User: The target is Cytochrome c domain-containing protein.

Target sequence: MQLPAEAVAATVLIEVVRISALPTRRGVPYPGPVVAHWAGSEADAALVLIESLPGSEQHRCGFSPGWSIRAYGDSLDLALFEAAFCFTCHEVRMQGPAVPPALATQFFDPGALSAQTLLSLFRKAAP

Starting minibinder: QLVTVKIFIYEDGKPIRKKLNLKAESTAEGIIVDFKFEGKSVTLTLPPDSKNVAAVSPPELLKQ

Predicted structure:
Amino acid sequence: MQLPAEAVAATVLIEVVRISALPTRRGVPYPGPVVAHWAGSEADAALVLIESLPGSEQHRCGFSPGWSIRAYGDSLDLALFEAAFCFTCHEVRMQGPAVPPALATQFFDPGALSAQTLLSLFRKAAP
Amino acid sequence: QLVTVKIFIYEDGKPIRKKLNLKAESTAEGIIVDFKFEGKSVTLTLPPDSKNVAAVSPPELLKQ
């Protein structure tokens, strides 16, 4: 899976959100409690894991994301990007100032070890 | 050696509220950060591989 390279390099902190609902409009952060904070090397490891997700073909699905991440650099005022993960749809939707349109919607192989590892990390954050 | 450390302070279930940039001593056993929080002296030890960043909550800081 591809992430915005400059935003990845700038990320020092990730908030993990257990999504409670879809946002009311495009561009609004996904609602839900923040269940984990991944900082420094922990943030880097999470981004490497996400980038290691094997791509898969586009398909139709009712996007029902369970978790998102919000990535921050030095400023806490605005996330560089948010990535919402639907493990039912094997789909990731990204939004934020650092996200080019070409990267905004991507599909991944849910059977891959990296996908299973990522889901395990999300479930540990919100048991 | 002195290094710069970023400490993010958060409340459970909420976005991060505050960032501190602090000078701290880096040792072979970790990075030792001493500072004041709510009038209390606090010491954090970060792993050497932490990239000088930690996210902590007020209860964790006050349990010392």

Advisor: All structures and outcomes here are computed predictions, with no experimental check.

User: The first step is Pro15His+Ile16Ala+Val53Thr in the binder. What happens?

Advisor: The starting design has no reliable placement, so its contacts are unknown. The variant is predicted to bind more tightly and becomes the parent sequence. Thr53 rests against target Val12, while loop residues His15 and Ala16 make no lasting contact. No single substitution can take the credit.

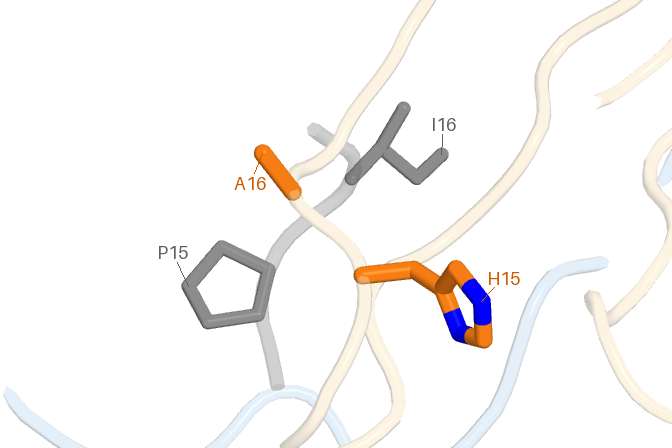
Ile16Ala and Pro15His, with the old binder overlaid on the new pose, old side chains gray and new ones orange; target residues, blue in close-ups, are too distant to appear. Dashes in these pictures mark polar contacts in a single prediction; a bond that most other predictions lack is treated as absent in the text.

User: What about Lys19His+Ser50Asn+Lys51Ala?

Advisor: Lys19 touches target Leu76 and forms a salt bridge with Asp77. Ser50 grazes target Gly40 and Ser41, and Lys51 pairs with target Asp44, also contacting Thr11 and Val12. Predicted binding is much weaker, with no dependable pose. Losing positive charges beside the target's aspartates is a plausible cause.

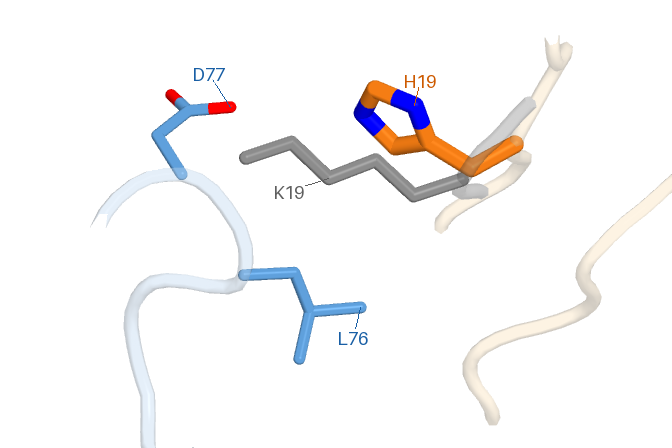
Lys19His overlaid on the parent pose, near target Leu76 and Asp77.

User: And Lys6Gln+Phe8Pro+Ala55Ile?

Advisor: Lys6 pairs with target Asp74, Phe8 lies against target Leu13, His37 and Leu76, and Ala55 skims target Leu13, His37 and Ala39. This variant is predicted to bind far more weakly and cannot be placed reliably. Glutamine lacks the charge, and proline probably disrupts the strand while removing a hydrophobic ring.

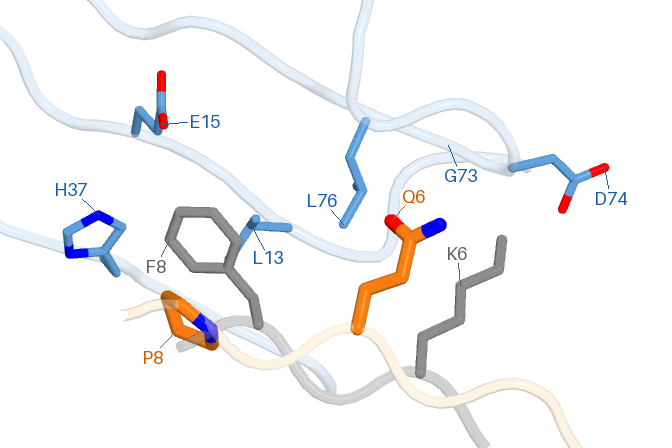
Phe8Pro and Lys6Gln on the parent pose, with target Leu13, His37, Asp74 and Leu76.

User: How does Phe8Asn+Tyr10His+Lys51Arg fare?

Advisor: Phe8 covers the target's Leu13 and Leu76 patch, Tyr10 leans on target His37, and Lys51 pairs with target Asp44. The prediction is much weaker binding, and the pose becomes uncertain. Arginine keeps the charge, so a polar asparagine facing leucines is the more obvious suspect.

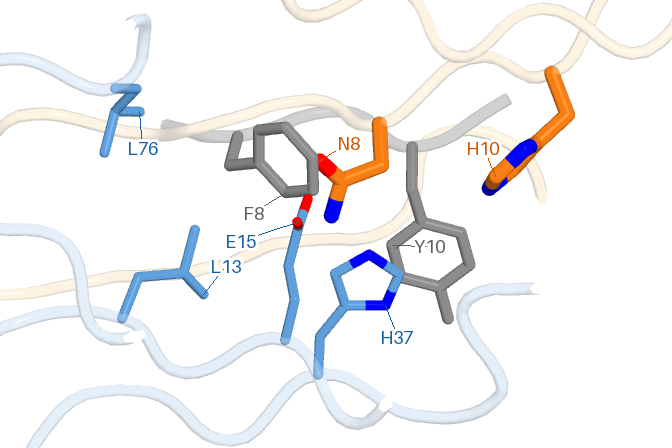
Phe8Asn and Tyr10His on the parent pose, with target Leu13, His37 and Leu76.

User: What does Ser50Asn+Lys51Tyr do?

Advisor: These loop residues lie by target Gly40, Ser41 and Asp44. The pair is predicted to bind far more weakly, without a settled pose. Tyrosine cannot replace the salt bridge, though Asn50, shared with an earlier weakened variant, may also contribute.

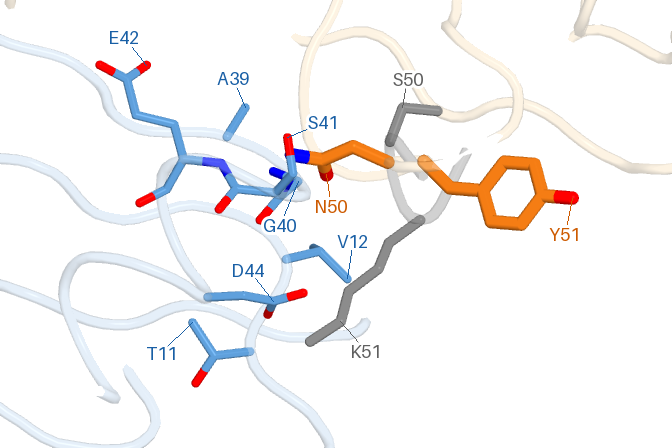
Lys51Tyr and Ser50Asn on the parent pose, near target Gly40, Ser41 and Asp44.

User: Suppose the step is Phe8His+Asp49Asn+Ala54Gln?

Advisor: Phe8 sits on the target's leucines, Asp49 brushes target Gly40 and Ser41, and Ala54 just reaches target Ala39. Binding is predicted to be much weaker, and no clear pose emerges. Histidine keeps a ring but is more polar, which may suit the leucines poorly.

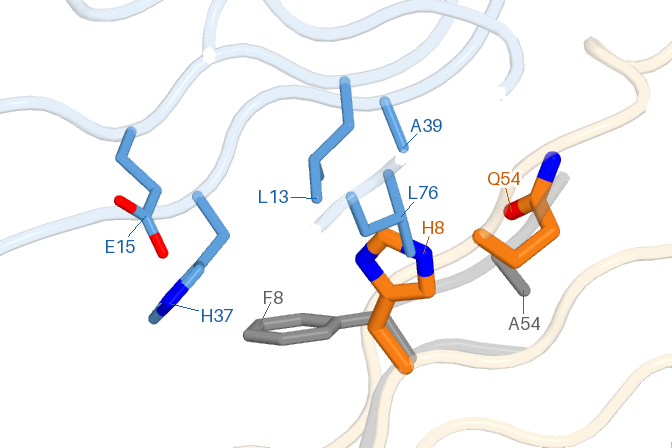
Phe8His and Ala54Gln on the parent pose, with target Leu13, Ala39 and Leu76.

User: And Tyr10Thr+Ala55Leu?

Advisor: Both binder residues border target His37, Tyr10 closely and Ala55 lightly. The variant is predicted to bind far more weakly, with its placement unresolved. Threonine may be too short to cover the histidine, and leucine too bulky for alanine's space.

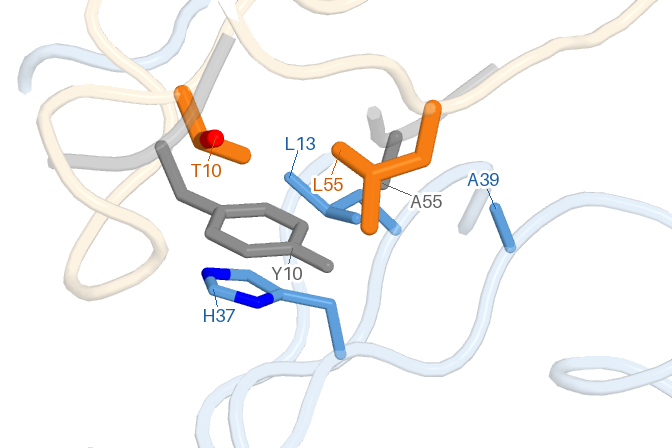
Ala55Leu and Tyr10Thr, with target Leu13, His37 and Ala39.

User: What comes of Glu25Ser+Ser57Ala?

Advisor: Neither strand residue has a persistent contact with the target. The design is predicted to bind more weakly and loses its defined pose. The contacts do not explain this.

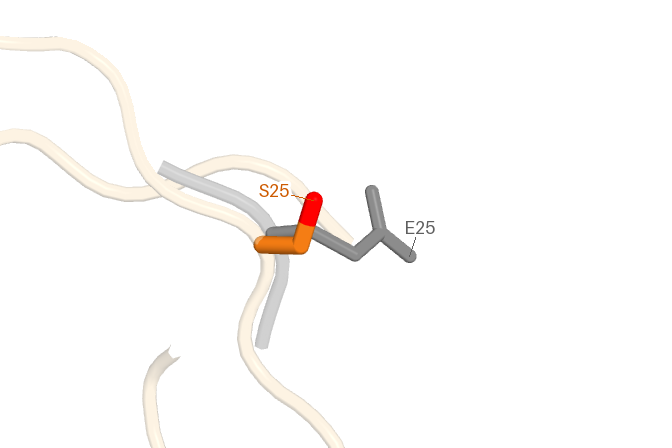
Glu25Ser on the parent pose, with no target residue near enough to draw.

User: How about Val42Tyr+Thr53Val+Ala55Val?

Advisor: Val42 is off the interface, Thr53 touches target Val12, and Ala55 lies lightly against the target's strands. Much weaker binding is predicted, with no trustworthy pose. Branched Val55 might crowd the interface, or the large Tyr42 might disturb the binder's fold.

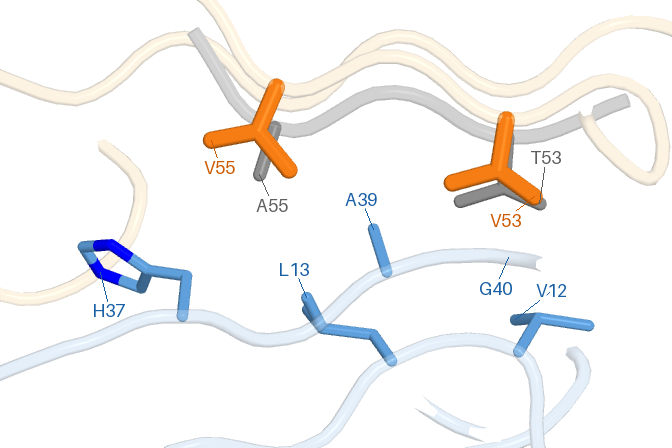
Thr53Val and Ala55Val, with target Val12, Leu13, His37 and Ala39.

User: And Lys19Gln+Asp49Asn+Ala55Ile?

Advisor: Lys19 pairs with target Asp77, while Asp49 and Ala55 make glancing contacts. This combination is predicted to bind much more weakly and has no dependable placement. It removes a salt bridge and again enlarges position 55, and either could matter.

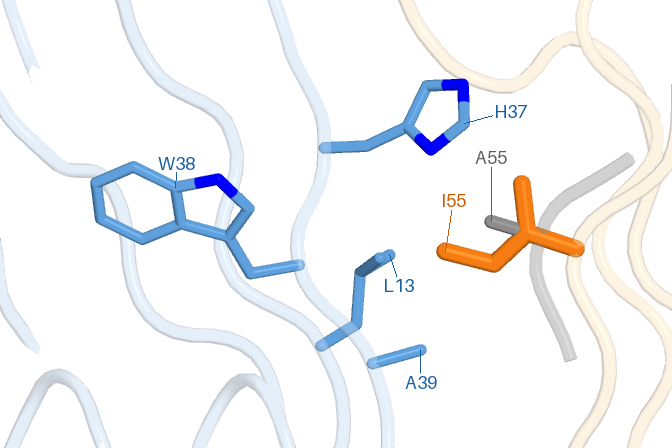
Ala55Ile beside target Leu13, His37, Trp38 and Ala39.

User: What happens with Lys18Trp+Gly30Lys?

Advisor: Neither strand residue holds a contact with the target. The variant is predicted to bind far more tightly and becomes the parent sequence. Trp18 only brushes target Leu76 and Lys30 stays clear, but binder His15 now hydrogen-bonds to target Glu15 and the Leu76 backbone and rests against Tyr72. The benefit may be indirect, through a better-seated binder loop.

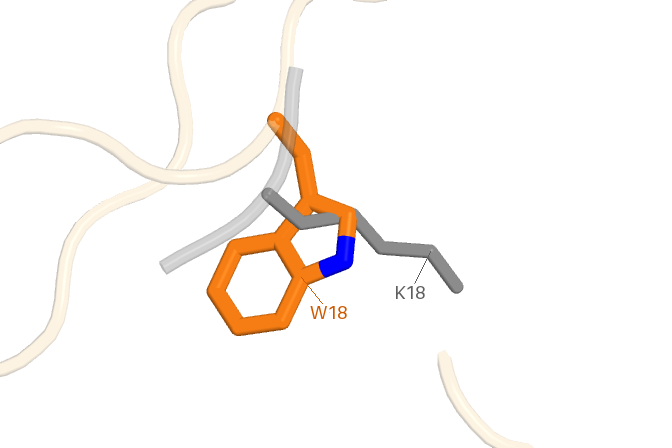
Lys18Trp, with no target residue close enough to appear.

User: What about Lys6Asn+Phe8Asp+His15Met?

Advisor: Lys6 pairs with target Asp74, Phe8 now covers target Val12, Leu13 and Leu76, and His15 has the contacts just described. Predicted binding is far weaker, and the pose is no longer clear. A salt bridge is removed and a negative charge faces a hydrophobic patch, so methionine need not be the cause.

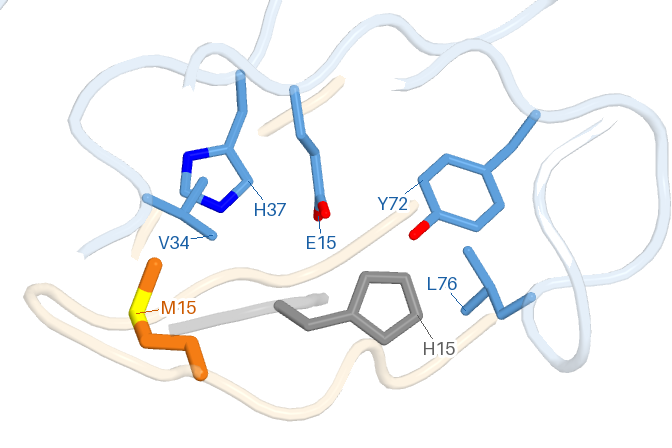
His15Met on the parent pose, with target Glu15, Tyr72 and Leu76.

User: And Gly13Asn+Lys14Arg+Ala16Leu?

Advisor: These loop residues hydrogen-bond through their backbones, Gly13 to target Val34, Lys14 to target His37 and Ala16 to target Glu15. Ala16 also touches target Leu76. The variant is predicted to bind much more weakly, with no reliable pose. Backbone bonds depend on loop shape, which larger side chains may distort.

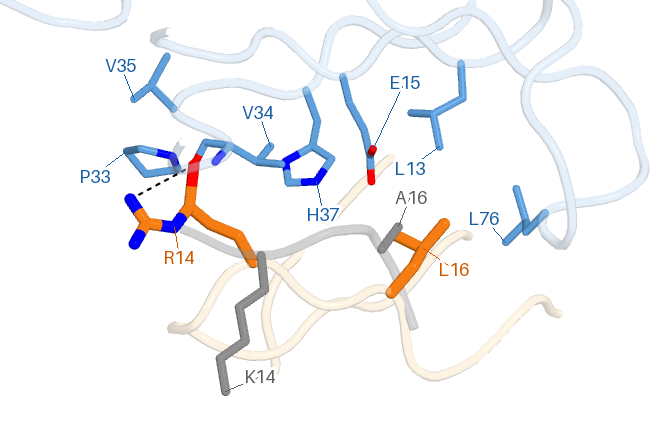
Lys14Arg and Ala16Leu, with target Glu15, Val34, His37 and Leu76.

User: How does His15Pro+Asn21Asp+Thr53Val do?

Advisor: His15 engages target Glu15, Tyr72 and Leu76, Asn21 is off the interface, and Thr53 now lies against target Ala39 and Gly40. It is predicted to bind about as tightly, and the parent sequence stays. Pro15 touches target Val34 instead, while Val53 keeps threonine's contacts and adds target Val12. The histidine's hydrogen bonds appear dispensable, or the new nonpolar contacts compensate.

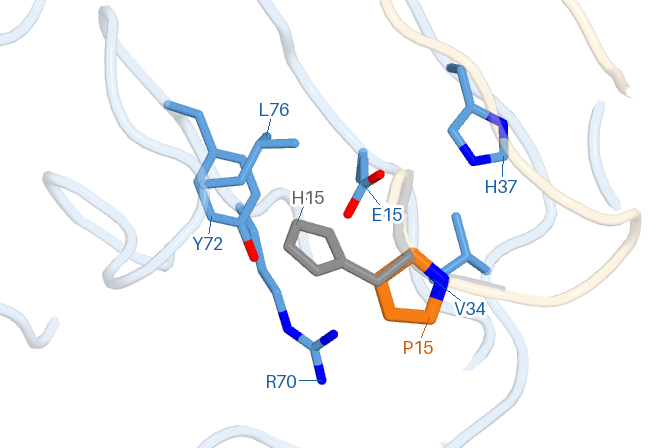
His15Pro, with target Glu15, Val34, Tyr72 and Leu76.

User: What about Phe8Ile+Ala54Lys?

Advisor: Phe8 spans target Val12, Leu13 and Leu76, and Ala54 grazes target Ala39. Binding is predicted to be far weaker, with the placement uncertain. Isoleucine is hydrophobic but may lack the ring's reach, and lysine may fit poorly in place of alanine.

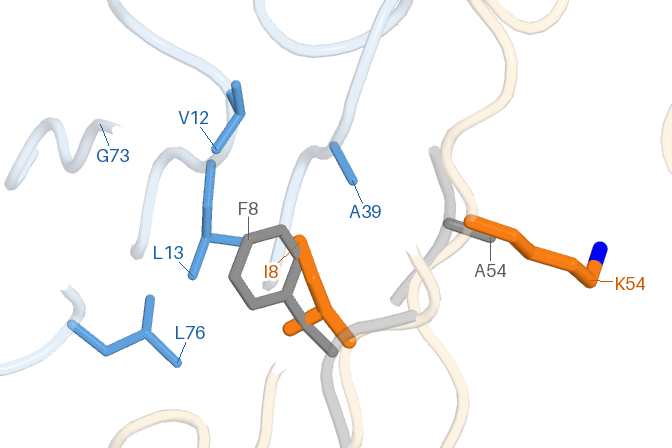
Phe8Ile and Ala54Lys, with target Val12, Leu13, Ala39 and Leu76.

User: And Tyr10Phe+Pro58Arg+Pro59Glu?

Advisor: Tyr10 leans on target His37, and the prolines sit in a helix without lasting target contacts. This variant is predicted to bind much more tightly and becomes the parent sequence. Phe10 keeps the His37 contact, and Arg58 and Glu59 add none, so the contacts leave the gain unexplained. Shedding the hydroxyl could ease burial of the ring, or replacing the prolines could steady the binder.

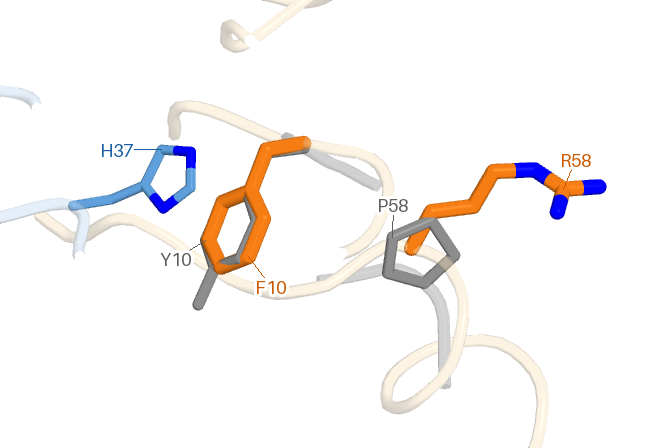
Tyr10Phe and Pro58Arg, with target His37.

User: What does Phe8Leu+Lys19Ala+Ser50Lys do?

Advisor: Phe8 covers its hydrophobic patch, Lys19 now hydrogen-bonds to the backbone of target Asp74, and Ser50 bonds backbone to backbone with target Ser41. The design is predicted to bind more weakly. Leu8 retains only target Leu76, Ala19 just skims it, and Lys50 loses contact. Binder Gly13 lets go of target Val34, as do Asp49 and Lys51 of target Ser41. New contacts from Lys6 to target Asp74 and from Phe10 to target Leu13 apparently cannot offset the loosened loops.

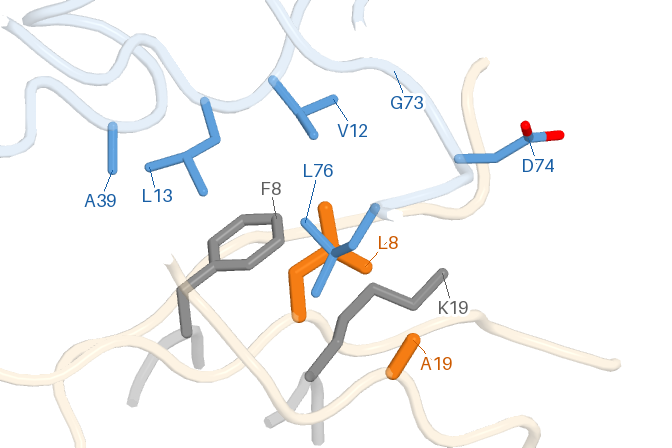
Phe8Leu and Lys19Ala, with target Val12, Leu13, Asp74 and Leu76.

User: How about Ala16Ser+Lys19Tyr+Ala55Tyr?

Advisor: Ala16 contacts target Glu15 and Leu76, Lys19 bonds to target Asp74, and Ala55 now sits against target His37. Far weaker binding is predicted, with no settled pose. Tyrosine probably overfills position 55, though the other substitutions also alter contacting residues.

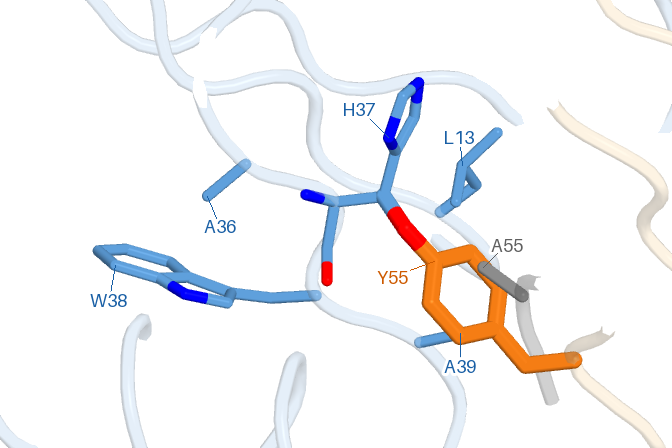
Ala55Tyr beside target Leu13, His37, Trp38 and Ala39.

User: And Asn21Asp+Thr53Val?

Advisor: Asn21 makes no lasting contact, and Thr53 rests on target Ala39 and Gly40. Predicted binding is essentially unchanged, so the parent sequence is kept. Asp21 stays clear, and Val53 touches the same residues as threonine. Binder Lys19 settles against target Asp74, while Ala55 leaves target His37. Valine and threonine share a branched shape, which seems to matter more here than the hydroxyl.

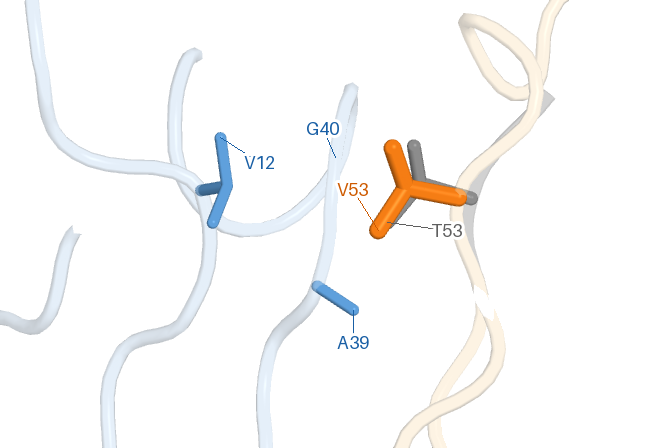
Thr53Val, with target Val12, Ala39 and Gly40.

User: Which design is best overall, and what does this target want?

Advisor: The best carries Pro15His+Ile16Ala+Val53Thr, Lys18Trp+Gly30Lys and Tyr10Phe+Pro58Arg+Pro59Glu. It is predicted to bind far more tightly than the start, with a confidently modelled interface.

Final sequence: QLVTVKIFIFEDGKHARWKLNLKAESTAEKIIVDFKFEGKSVTLTLPPDSKNTAAVSREELLKQ

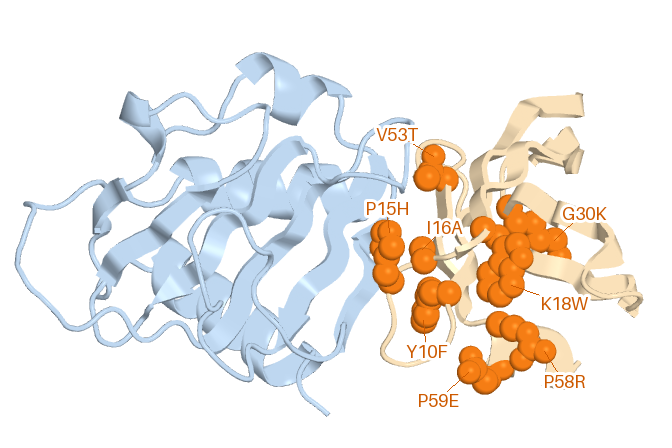
The final complex, target pale blue and binder pale orange, with side chains that differ from the start as orange spheres.

The predictions favor an aromatic center, with binder Phe8 over target Val12, Leu13 and Leu76, and Phe10 against target His37. Around it they favor lysines facing the target's acidic residues: Lys6 and Lys51 form salt bridges with Asp74 and Asp44, and Lys19 reaches the Asp74 backbone.

They also favor preserving the binder loops that hydrogen-bond through their backbones. Gly13, Lys14 and Ala16 meet target Val34, His37 and Glu15, while Asp49 and Ser50 meet target Ser41. Position 15 accommodates histidine or proline. Along target His37, Ala39 and Gly40, compact side chains are preferred, with threonine or valine at binder position 53 and alanine at 54 and 55.

Substitutions came in groups, so each position's role is an inference. With that limit, the predictions argue against replacing Phe8, removing the interface lysines, or adding bulk at binder positions 13, 16, 54 and 55.